Substitutions in a nanobody directed at a DUF4219 domain-containing protein

The target was a DUF4219 domain-containing protein from the spider Araneus ventricosus, and the sequence used may represent one domain of it.

Target sequence: MNMPAESSPFAFPKLDGSNYTSWKEDMKVVLMDRGCWSFIIEEDKPCPEQATEKEKFEYDWRKQRCYTTIYQGIERKFLPLIQHTTDGKEAWNILKTNFEPTSKARLAVLIDEFFEIKFNPEEETIGIFCKRVDEKKTQVKEAGFEIPELLISLQLIRRLPAEYVII

The binder was a nanobody (VHH) of 121 residues.

Starting sequence: QVQLQESGGGLEQPGGSLRLSCATSGVTGIIEAMGWYRQAPGKQRELVATFRNDGRTNYADFVEGRFTISRDNAKNTVYLQMNGLRPEDTAVYYCHAFIDELGAPTLDEYWGQGTQVTVSS

The site was largely helical, comprising the target's Asp33, Arg34, Glu53, Lys54, Phe57, Glu58, Asp60, Trp61, Arg62, Gln64 and Arg65, with Gly35 in a loop. Numbering is sequential along each chain and follows no antibody scheme. All structures and binding outcomes described here were computed, and none was measured. Every substitution was made in the binder, on the best design so far, and judged against that design.

1. The Pro105→Tyr/Leu107→Gly variant altered the third complementarity-determining region (CDR3). Pro105 had made a backbone hydrogen bond to the target's Arg62, while Leu107 had rested on Phe57 and Trp61 and made a backbone hydrogen bond to Glu58. The prediction was weaker binding. No reliable bound arrangement emerged. Losing the proline's rigidity or the leucine's nonpolar surface could each have been responsible.

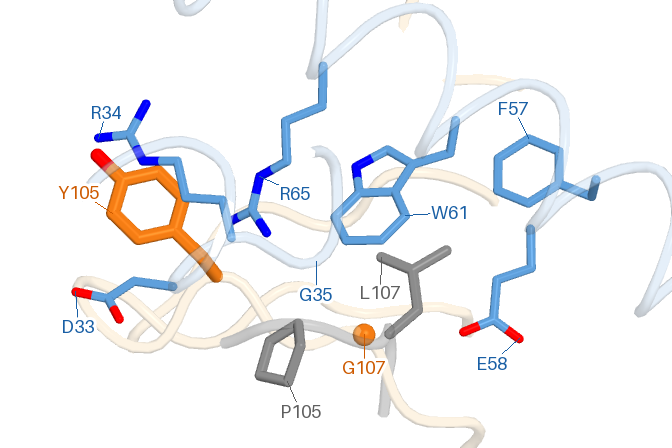
Pro105→Tyr/Leu107→Gly overlaid on the earlier pose, with old side chains in gray, new ones in orange and target residues, including Phe57, Glu58 and Trp61, in blue. Only one of the repeated predictions is pictured each time, with dashes for its possible hydrogen bonds; only those that persist from model to model count as bonds in the text.

2. In Ala33→Ile/Thr106→Val, the CDR1 alanine had lain against the target's Phe57, and the CDR3 threonine had only grazed Glu58, Trp61 and Arg62. With both substitutions made, the binder was expected to bind less well. Its position on the target was uncertain. Isoleucine's branching close to the backbone or the loss of the threonine hydroxyl may have been unfavorable, but the effects were not separated.

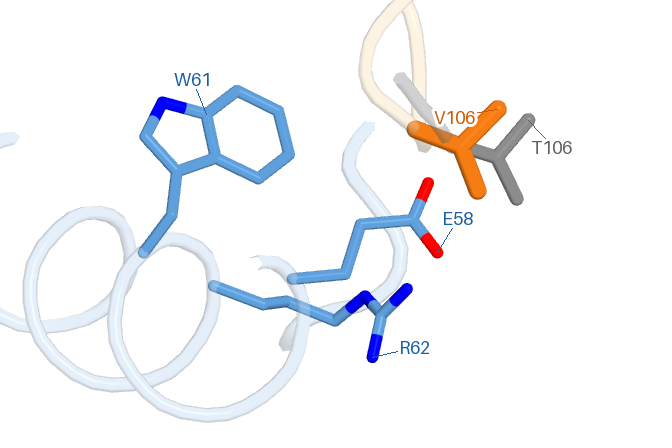
Thr106→Val beside the target's Glu58, Trp61 and Arg62.

3. Ala104→Leu replaced a CDR3 residue whose backbone was hydrogen-bonded to the target's Arg65. The variant was predicted to bind more strongly and became the best design so far. The backbone bond persisted, the binder's Arg56 gained a salt bridge to the target's Asp60, and the binder's Glu109 lost its bridge to Lys54. The leucine side chain made no contact of its own, so any benefit was probably indirect.

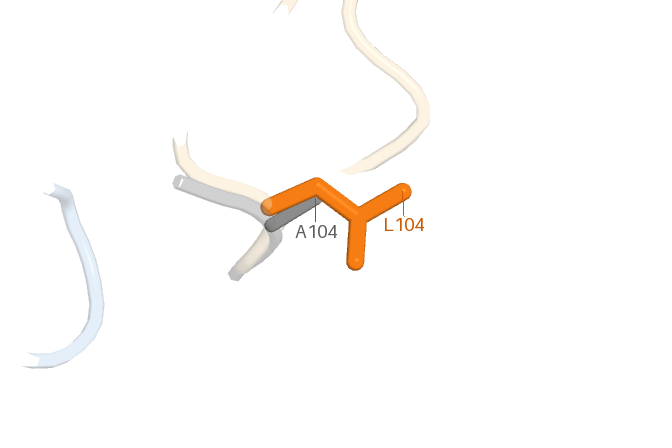
Ala104→Leu, with no target residue near enough to be drawn.

4. Glu109→Leu removed a CDR3 carboxylate from a side chain that lay along the target's Lys54. Predicted binding was diminished, and the complex could not be modelled with confidence. Even without a steady salt bridge, a negative charge near the lysine may have been useful.

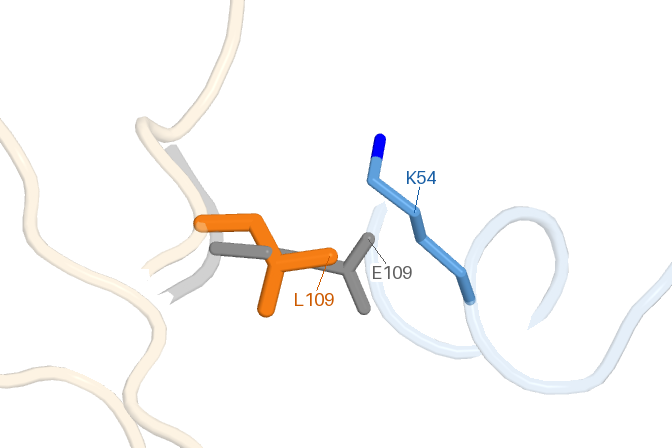
Glu109→Leu beside the target's Lys54.

5. Arg52→Tyr changed a CDR2 residue that had both pressed on the target's Phe57 and formed a salt bridge with Asp60. The computed verdict was poorer binding. Tyrosine kept the Phe57 contact, but Asp60 lost its bridges to both position 52 and the binder's Arg56. A rigid ring may have fitted this space poorly, so lost charge pairing was not necessarily the whole explanation.

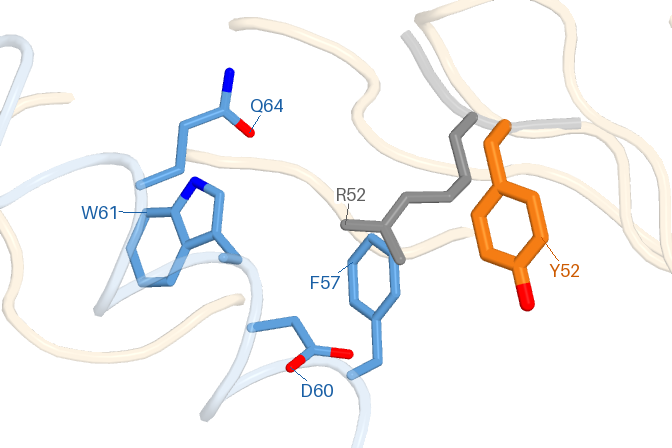
Arg52→Tyr among the target's Phe57, Asp60, Trp61 and Gln64.

6. Phe98→Asp/Asp100→Glu involved two CDR3 residues. Phe98 had lain against the target's Lys54 and Phe57, and Asp100 had touched Trp61 while pairing with Arg65. With these changes, the binder was predicted to bind far worse. No dependable pose was found. Replacing an aromatic ring with a carboxylate beside Phe57 was a plausible cause, although the longer acid at position 100 might also have been misplaced.

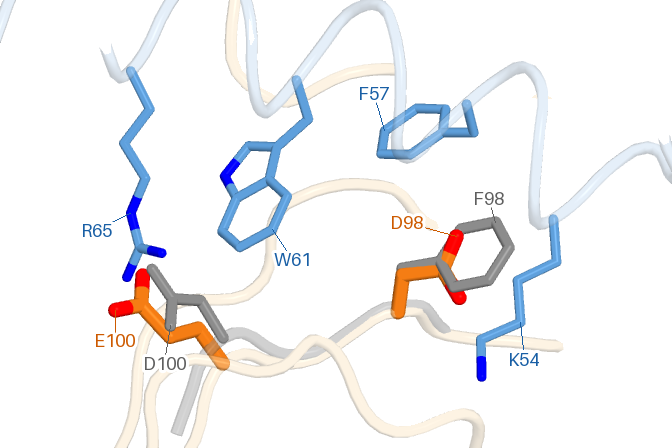
Phe98→Asp/Asp100→Glu overlaid on the earlier pose, near the target's Lys54, Phe57, Trp61 and Arg65.

7. Glu109→Tyr returned to the glutamate that lay along the target's Lys54. This variant was modelled as binding far less strongly than the best design so far, and its placement was unresolved. Tyrosine, like leucine, removed the negative charge, and its bulk may have added to the penalty.

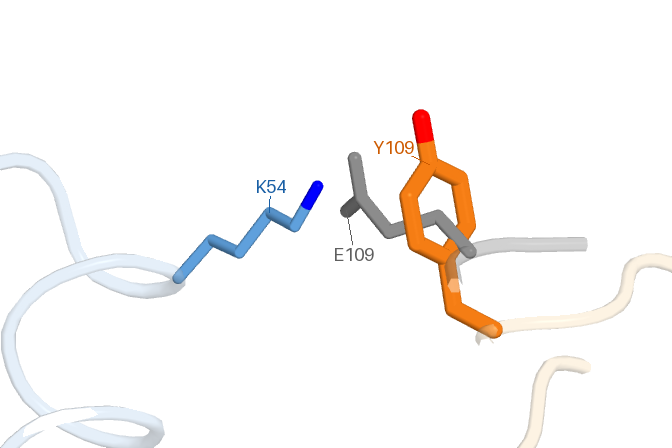
Glu109→Tyr next to the target's Lys54.

8. Pro105→Arg altered, on its own, the proline whose backbone bonded to the target's Arg62. Predicted binding was greatly diminished, with no credible model of the complex. The substitution probably relaxed a useful constraint on the loop, while also bringing positive charge close to the target's Arg34, Arg62 and Arg65.

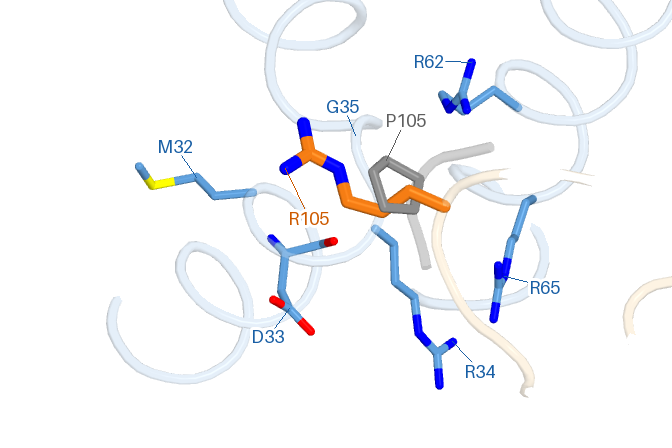
Pro105→Arg near the target's Asp33, Arg34, Arg62 and Arg65.

9. Arg52→Ser/Pro105→Ile replaced the arginine that contacted the target's Phe57 and Asp60, together with the proline bonded to Arg62. The prediction was weaker binding. The binder took up no well-defined position. This agreed with a need for proline at position 105, although the serine could also have contributed.

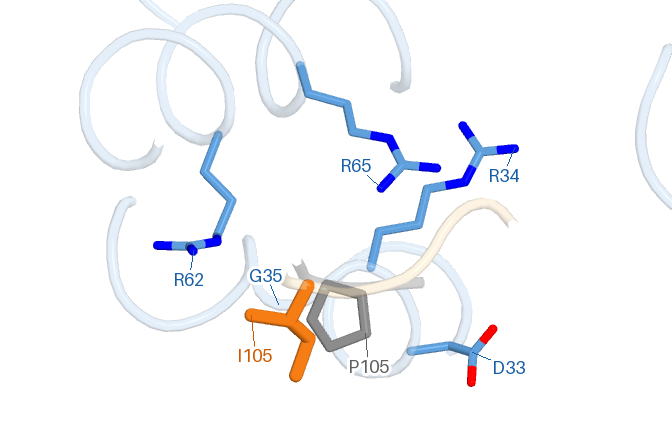
Pro105→Ile near the target's Arg34, Arg62 and Arg65.

10. Ala33→Leu enlarged the CDR1 side chain that met the target's Phe57. With this substitution, the binder was expected to bind about equally well, and it was not carried forward. Leucine kept the same contact and added no others. The position evidently had room for a larger nonpolar group, so size alone was unlikely to explain the earlier variant containing isoleucine here.

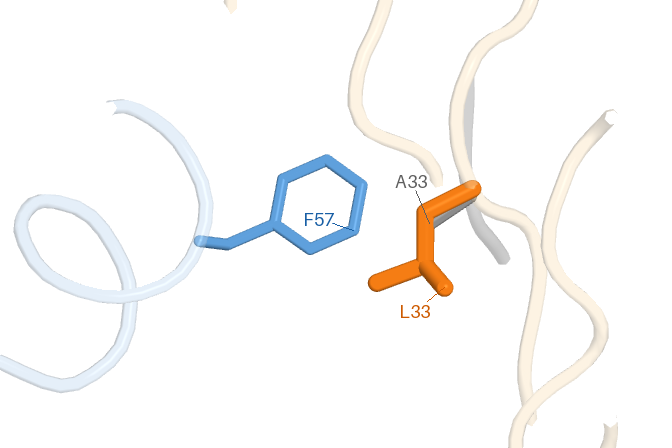
Ala33→Leu against the target's Phe57.

11. Gly103→Glu added a side chain where CDR3 had only brushed the target's Asp33 and Arg65. The variant was predicted to bind less strongly. The glutamate formed a salt bridge with the target's Arg34, but the binder's Arg56 lost its bridge to Asp60, and Leu107 no longer packed against Glu58. The new pair may have displaced the loop, or a backbone shape available to glycine may have been lost.

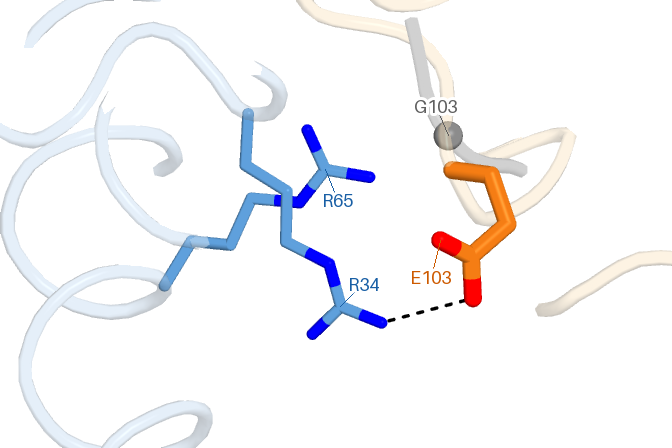
Gly103→Glu with the target's Arg34 and Arg65.

12. Pro105→Gly removed the ring from the residue bonded through its backbone to the target's Arg62. Computed binding was diminished, and no trustworthy pose was obtained. Since glycine introduced neither bulk nor charge, the result suggested that proline itself mattered, probably by holding the loop in shape.

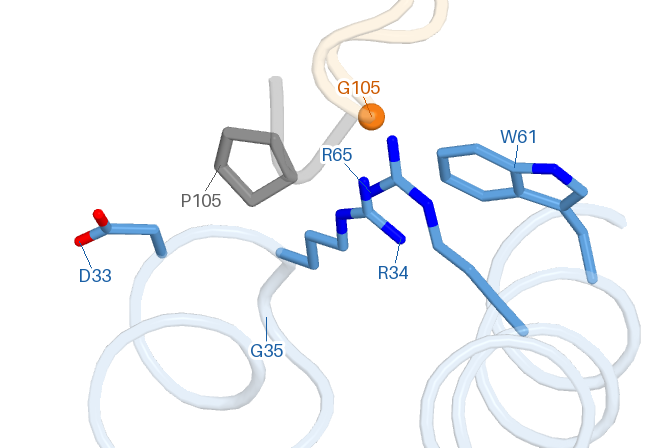
Pro105→Gly overlaid on the earlier pose, near the target's Arg34, Trp61 and Arg65.

13. Arg52→Ala/Leu104→Gly shortened the arginine that met the target's Phe57 and Asp60, and the leucine whose backbone bonded to Arg65. The prediction was no appreciable difference, and the variant was not retained. Gly104 kept the backbone bond, while Ala52 scarcely reached Phe57, and the Asp60 bridges from positions 52 and 56 both disappeared. Either those bridges were dispensable or the glycine offset their loss.

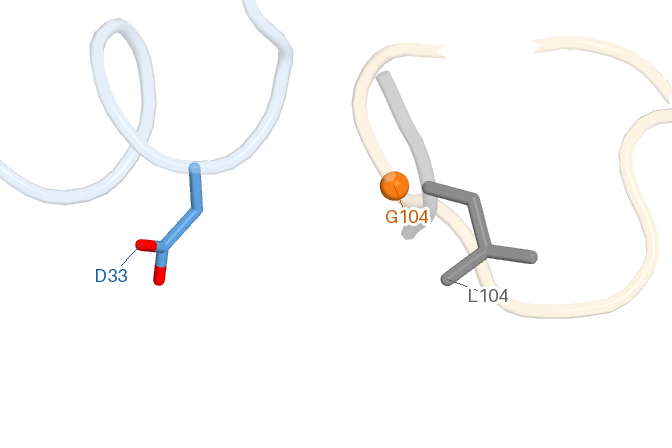
Leu104→Gly near the target's Asp33.

14. In Phe98→Tyr/Leu102→Gly, the phenylalanine had rested on the target's Lys54 and Phe57, whereas the leucine, also in CDR3, had made only slight contact with Arg65. With both changes, the binder was predicted to bind better, and this became the best design so far. Tyr98 preserved the aromatic packing, and Gly102 remained marginal to the interface. The unchanged contacts did not explain the gain, which could not be assigned to either substitution.

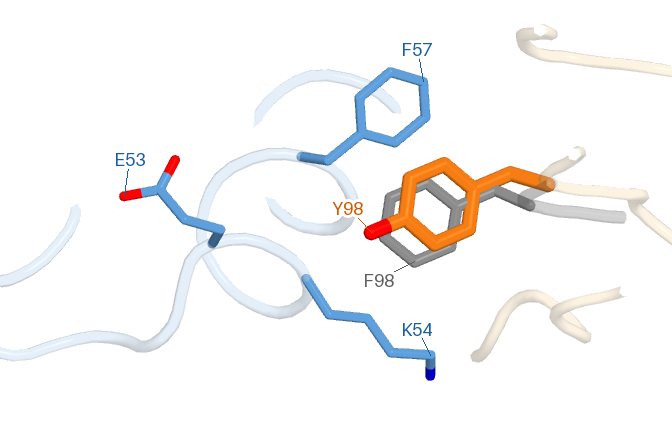
Phe98→Tyr beside the target's Glu53, Lys54 and Phe57.

15. Asp100→Pro replaced the aspartate that touched the target's Trp61 and formed a salt bridge with Arg65. The variant was modelled as binding far less strongly, with no settled placement on the target. Proline could not pair with the arginine and may also have distorted CDR3.

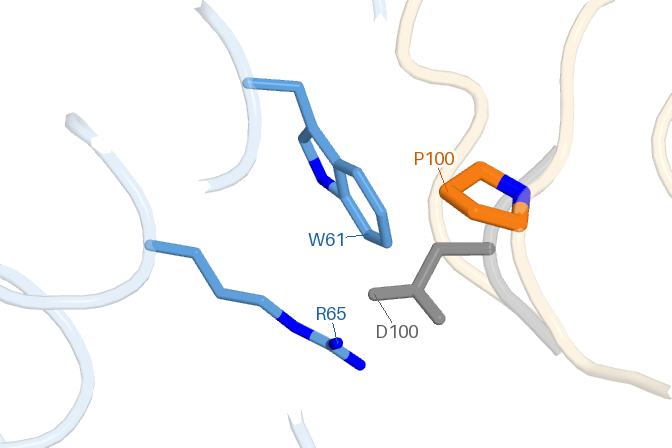
Asp100→Pro overlaid on the earlier pose, near the target's Trp61 and Arg65.

16. Arg52→Asp/Thr106→Ala reversed the charge of the residue contacting the target's Phe57 and Asp60, and shortened a threonine that by then lay against Glu58. Predicted binding was sharply diminished, and the bound arrangement was uncertain. Repulsion between Asp52 and the target's Asp60 was a reasonable explanation, although the loss of the threonine contact could have shared the responsibility.

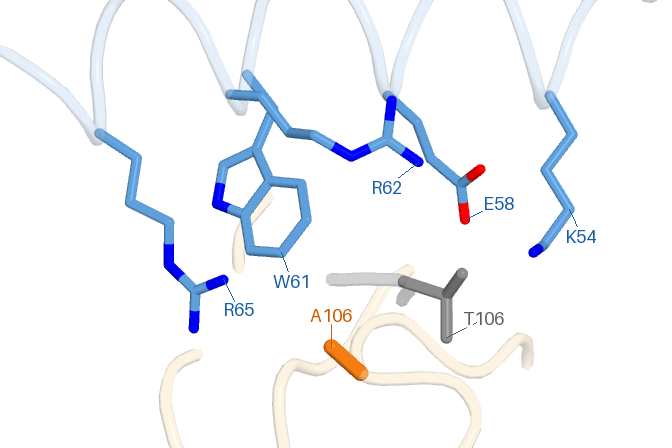
Thr106→Ala overlaid on the earlier pose, near the target's Glu58, Trp61 and Arg62.

17. Asn53→Arg/Leu104→Gly combined a CDR2 position that had no consistent target contact with the leucine bonded through its backbone to the target's Arg65. The prediction was stronger binding, making this the best design so far. Arg53 likewise found no stable partner, and Gly104 retained the backbone bond. The binder's Gly103 gained its own backbone bond to Arg65 and Arg56 gained a hydrogen bond to Gln64, while Glu32 lost its packing on Phe57. A more flexible loop may have settled closer around Arg65, but neither substitution was tested alone.

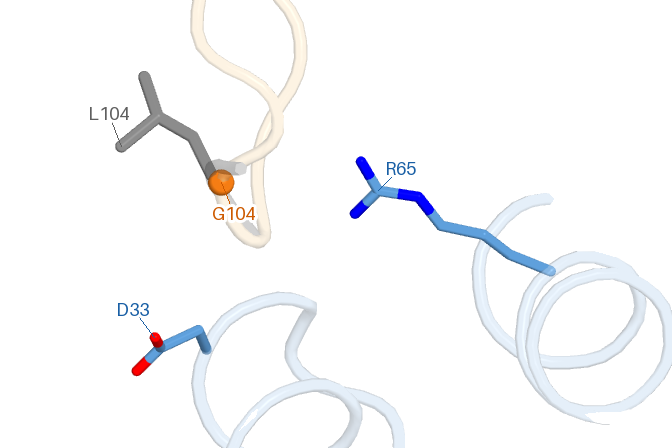
Leu104→Gly near the target's Asp33 and Arg65.

18. Asp100→Arg/Leu107→Met changed the aspartate that met the target's Trp61 and Arg65, and the leucine that lay against Phe57, Glu58 and Trp61 with backbone bonds to Lys54 and Glu58. With both substitutions, the binder was expected to bind far worse. No convincing pose emerged. An arginine facing Arg65 would have turned attraction into repulsion, though the methionine's share remained unknown.

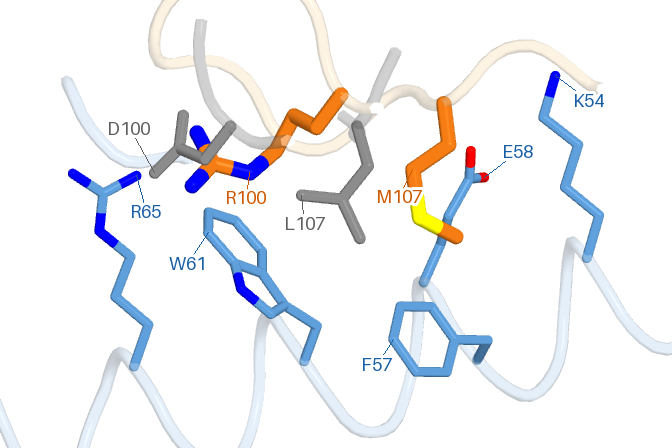
Asp100→Arg/Leu107→Met among the target's Lys54, Phe57, Glu58, Trp61 and Arg65.

The best design overall was variant 17, which differed from the start by Asn53→Arg/Phe98→Tyr/Leu102→Gly/Ala104→Gly. It was predicted to bind far better than the starting nanobody, and its interface was modelled with moderate confidence.

Final sequence: QVQLQESGGGLEQPGGSLRLSCATSGVTGIIEAMGWYRQAPGKQRELVATFRRDGRTNYADFVEGRFTISRDNAKNTVYLQMNGLRPEDTAVYYCHAYIDEGGGPTLDEYWGQGTQVTVSS

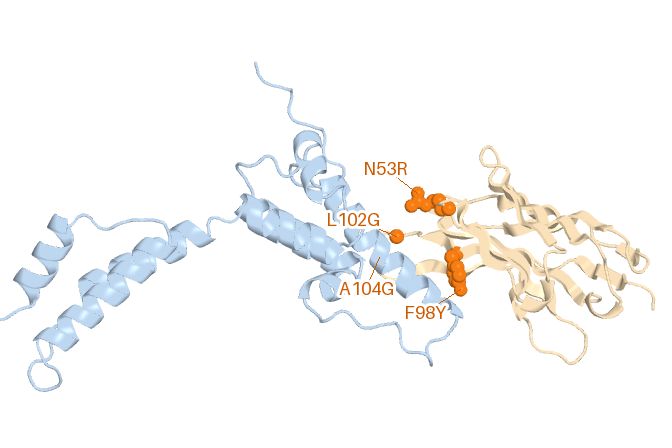
The whole final complex, with the target in pale blue, the binder in pale orange and side chains that differ from the start as orange spheres.

Taken together, the predictions favored a binder that covered the target's Phe57 and Trp61 and complemented the charges around them. CDR3 carried most of the interface, with an aromatic ring at position 98 against the target's Lys54 and Phe57 and a leucine at 107 across Phe57, Glu58 and Trp61, although neither position was varied alone. Single substitutions supported keeping Asp100 opposite the target's Arg65, Glu109 beside Lys54, and Pro105 where the backbone met Arg62. Glycines at 103 and 104 were compatible with backbone bonds to Arg65, and Thr106 lay against Glu58.

Outside CDR3, the binder's Glu32 contacted the target's Trp61, Arg56 bonded to Gln64, and position 33 accepted alanine or leucine against Phe57. Arg52 suited Phe57 and Asp60 but was not shown to be essential. The predictions disfavored replacing Pro105, removing the acids at 100 or 109, and placing tyrosine at 52 or glutamate at 103. Less certainly, because the evidence came from paired substitutions, they also argued against aspartate at 52 or 98, glycine at 107, and arginine at 100, where it would face the target's Arg65.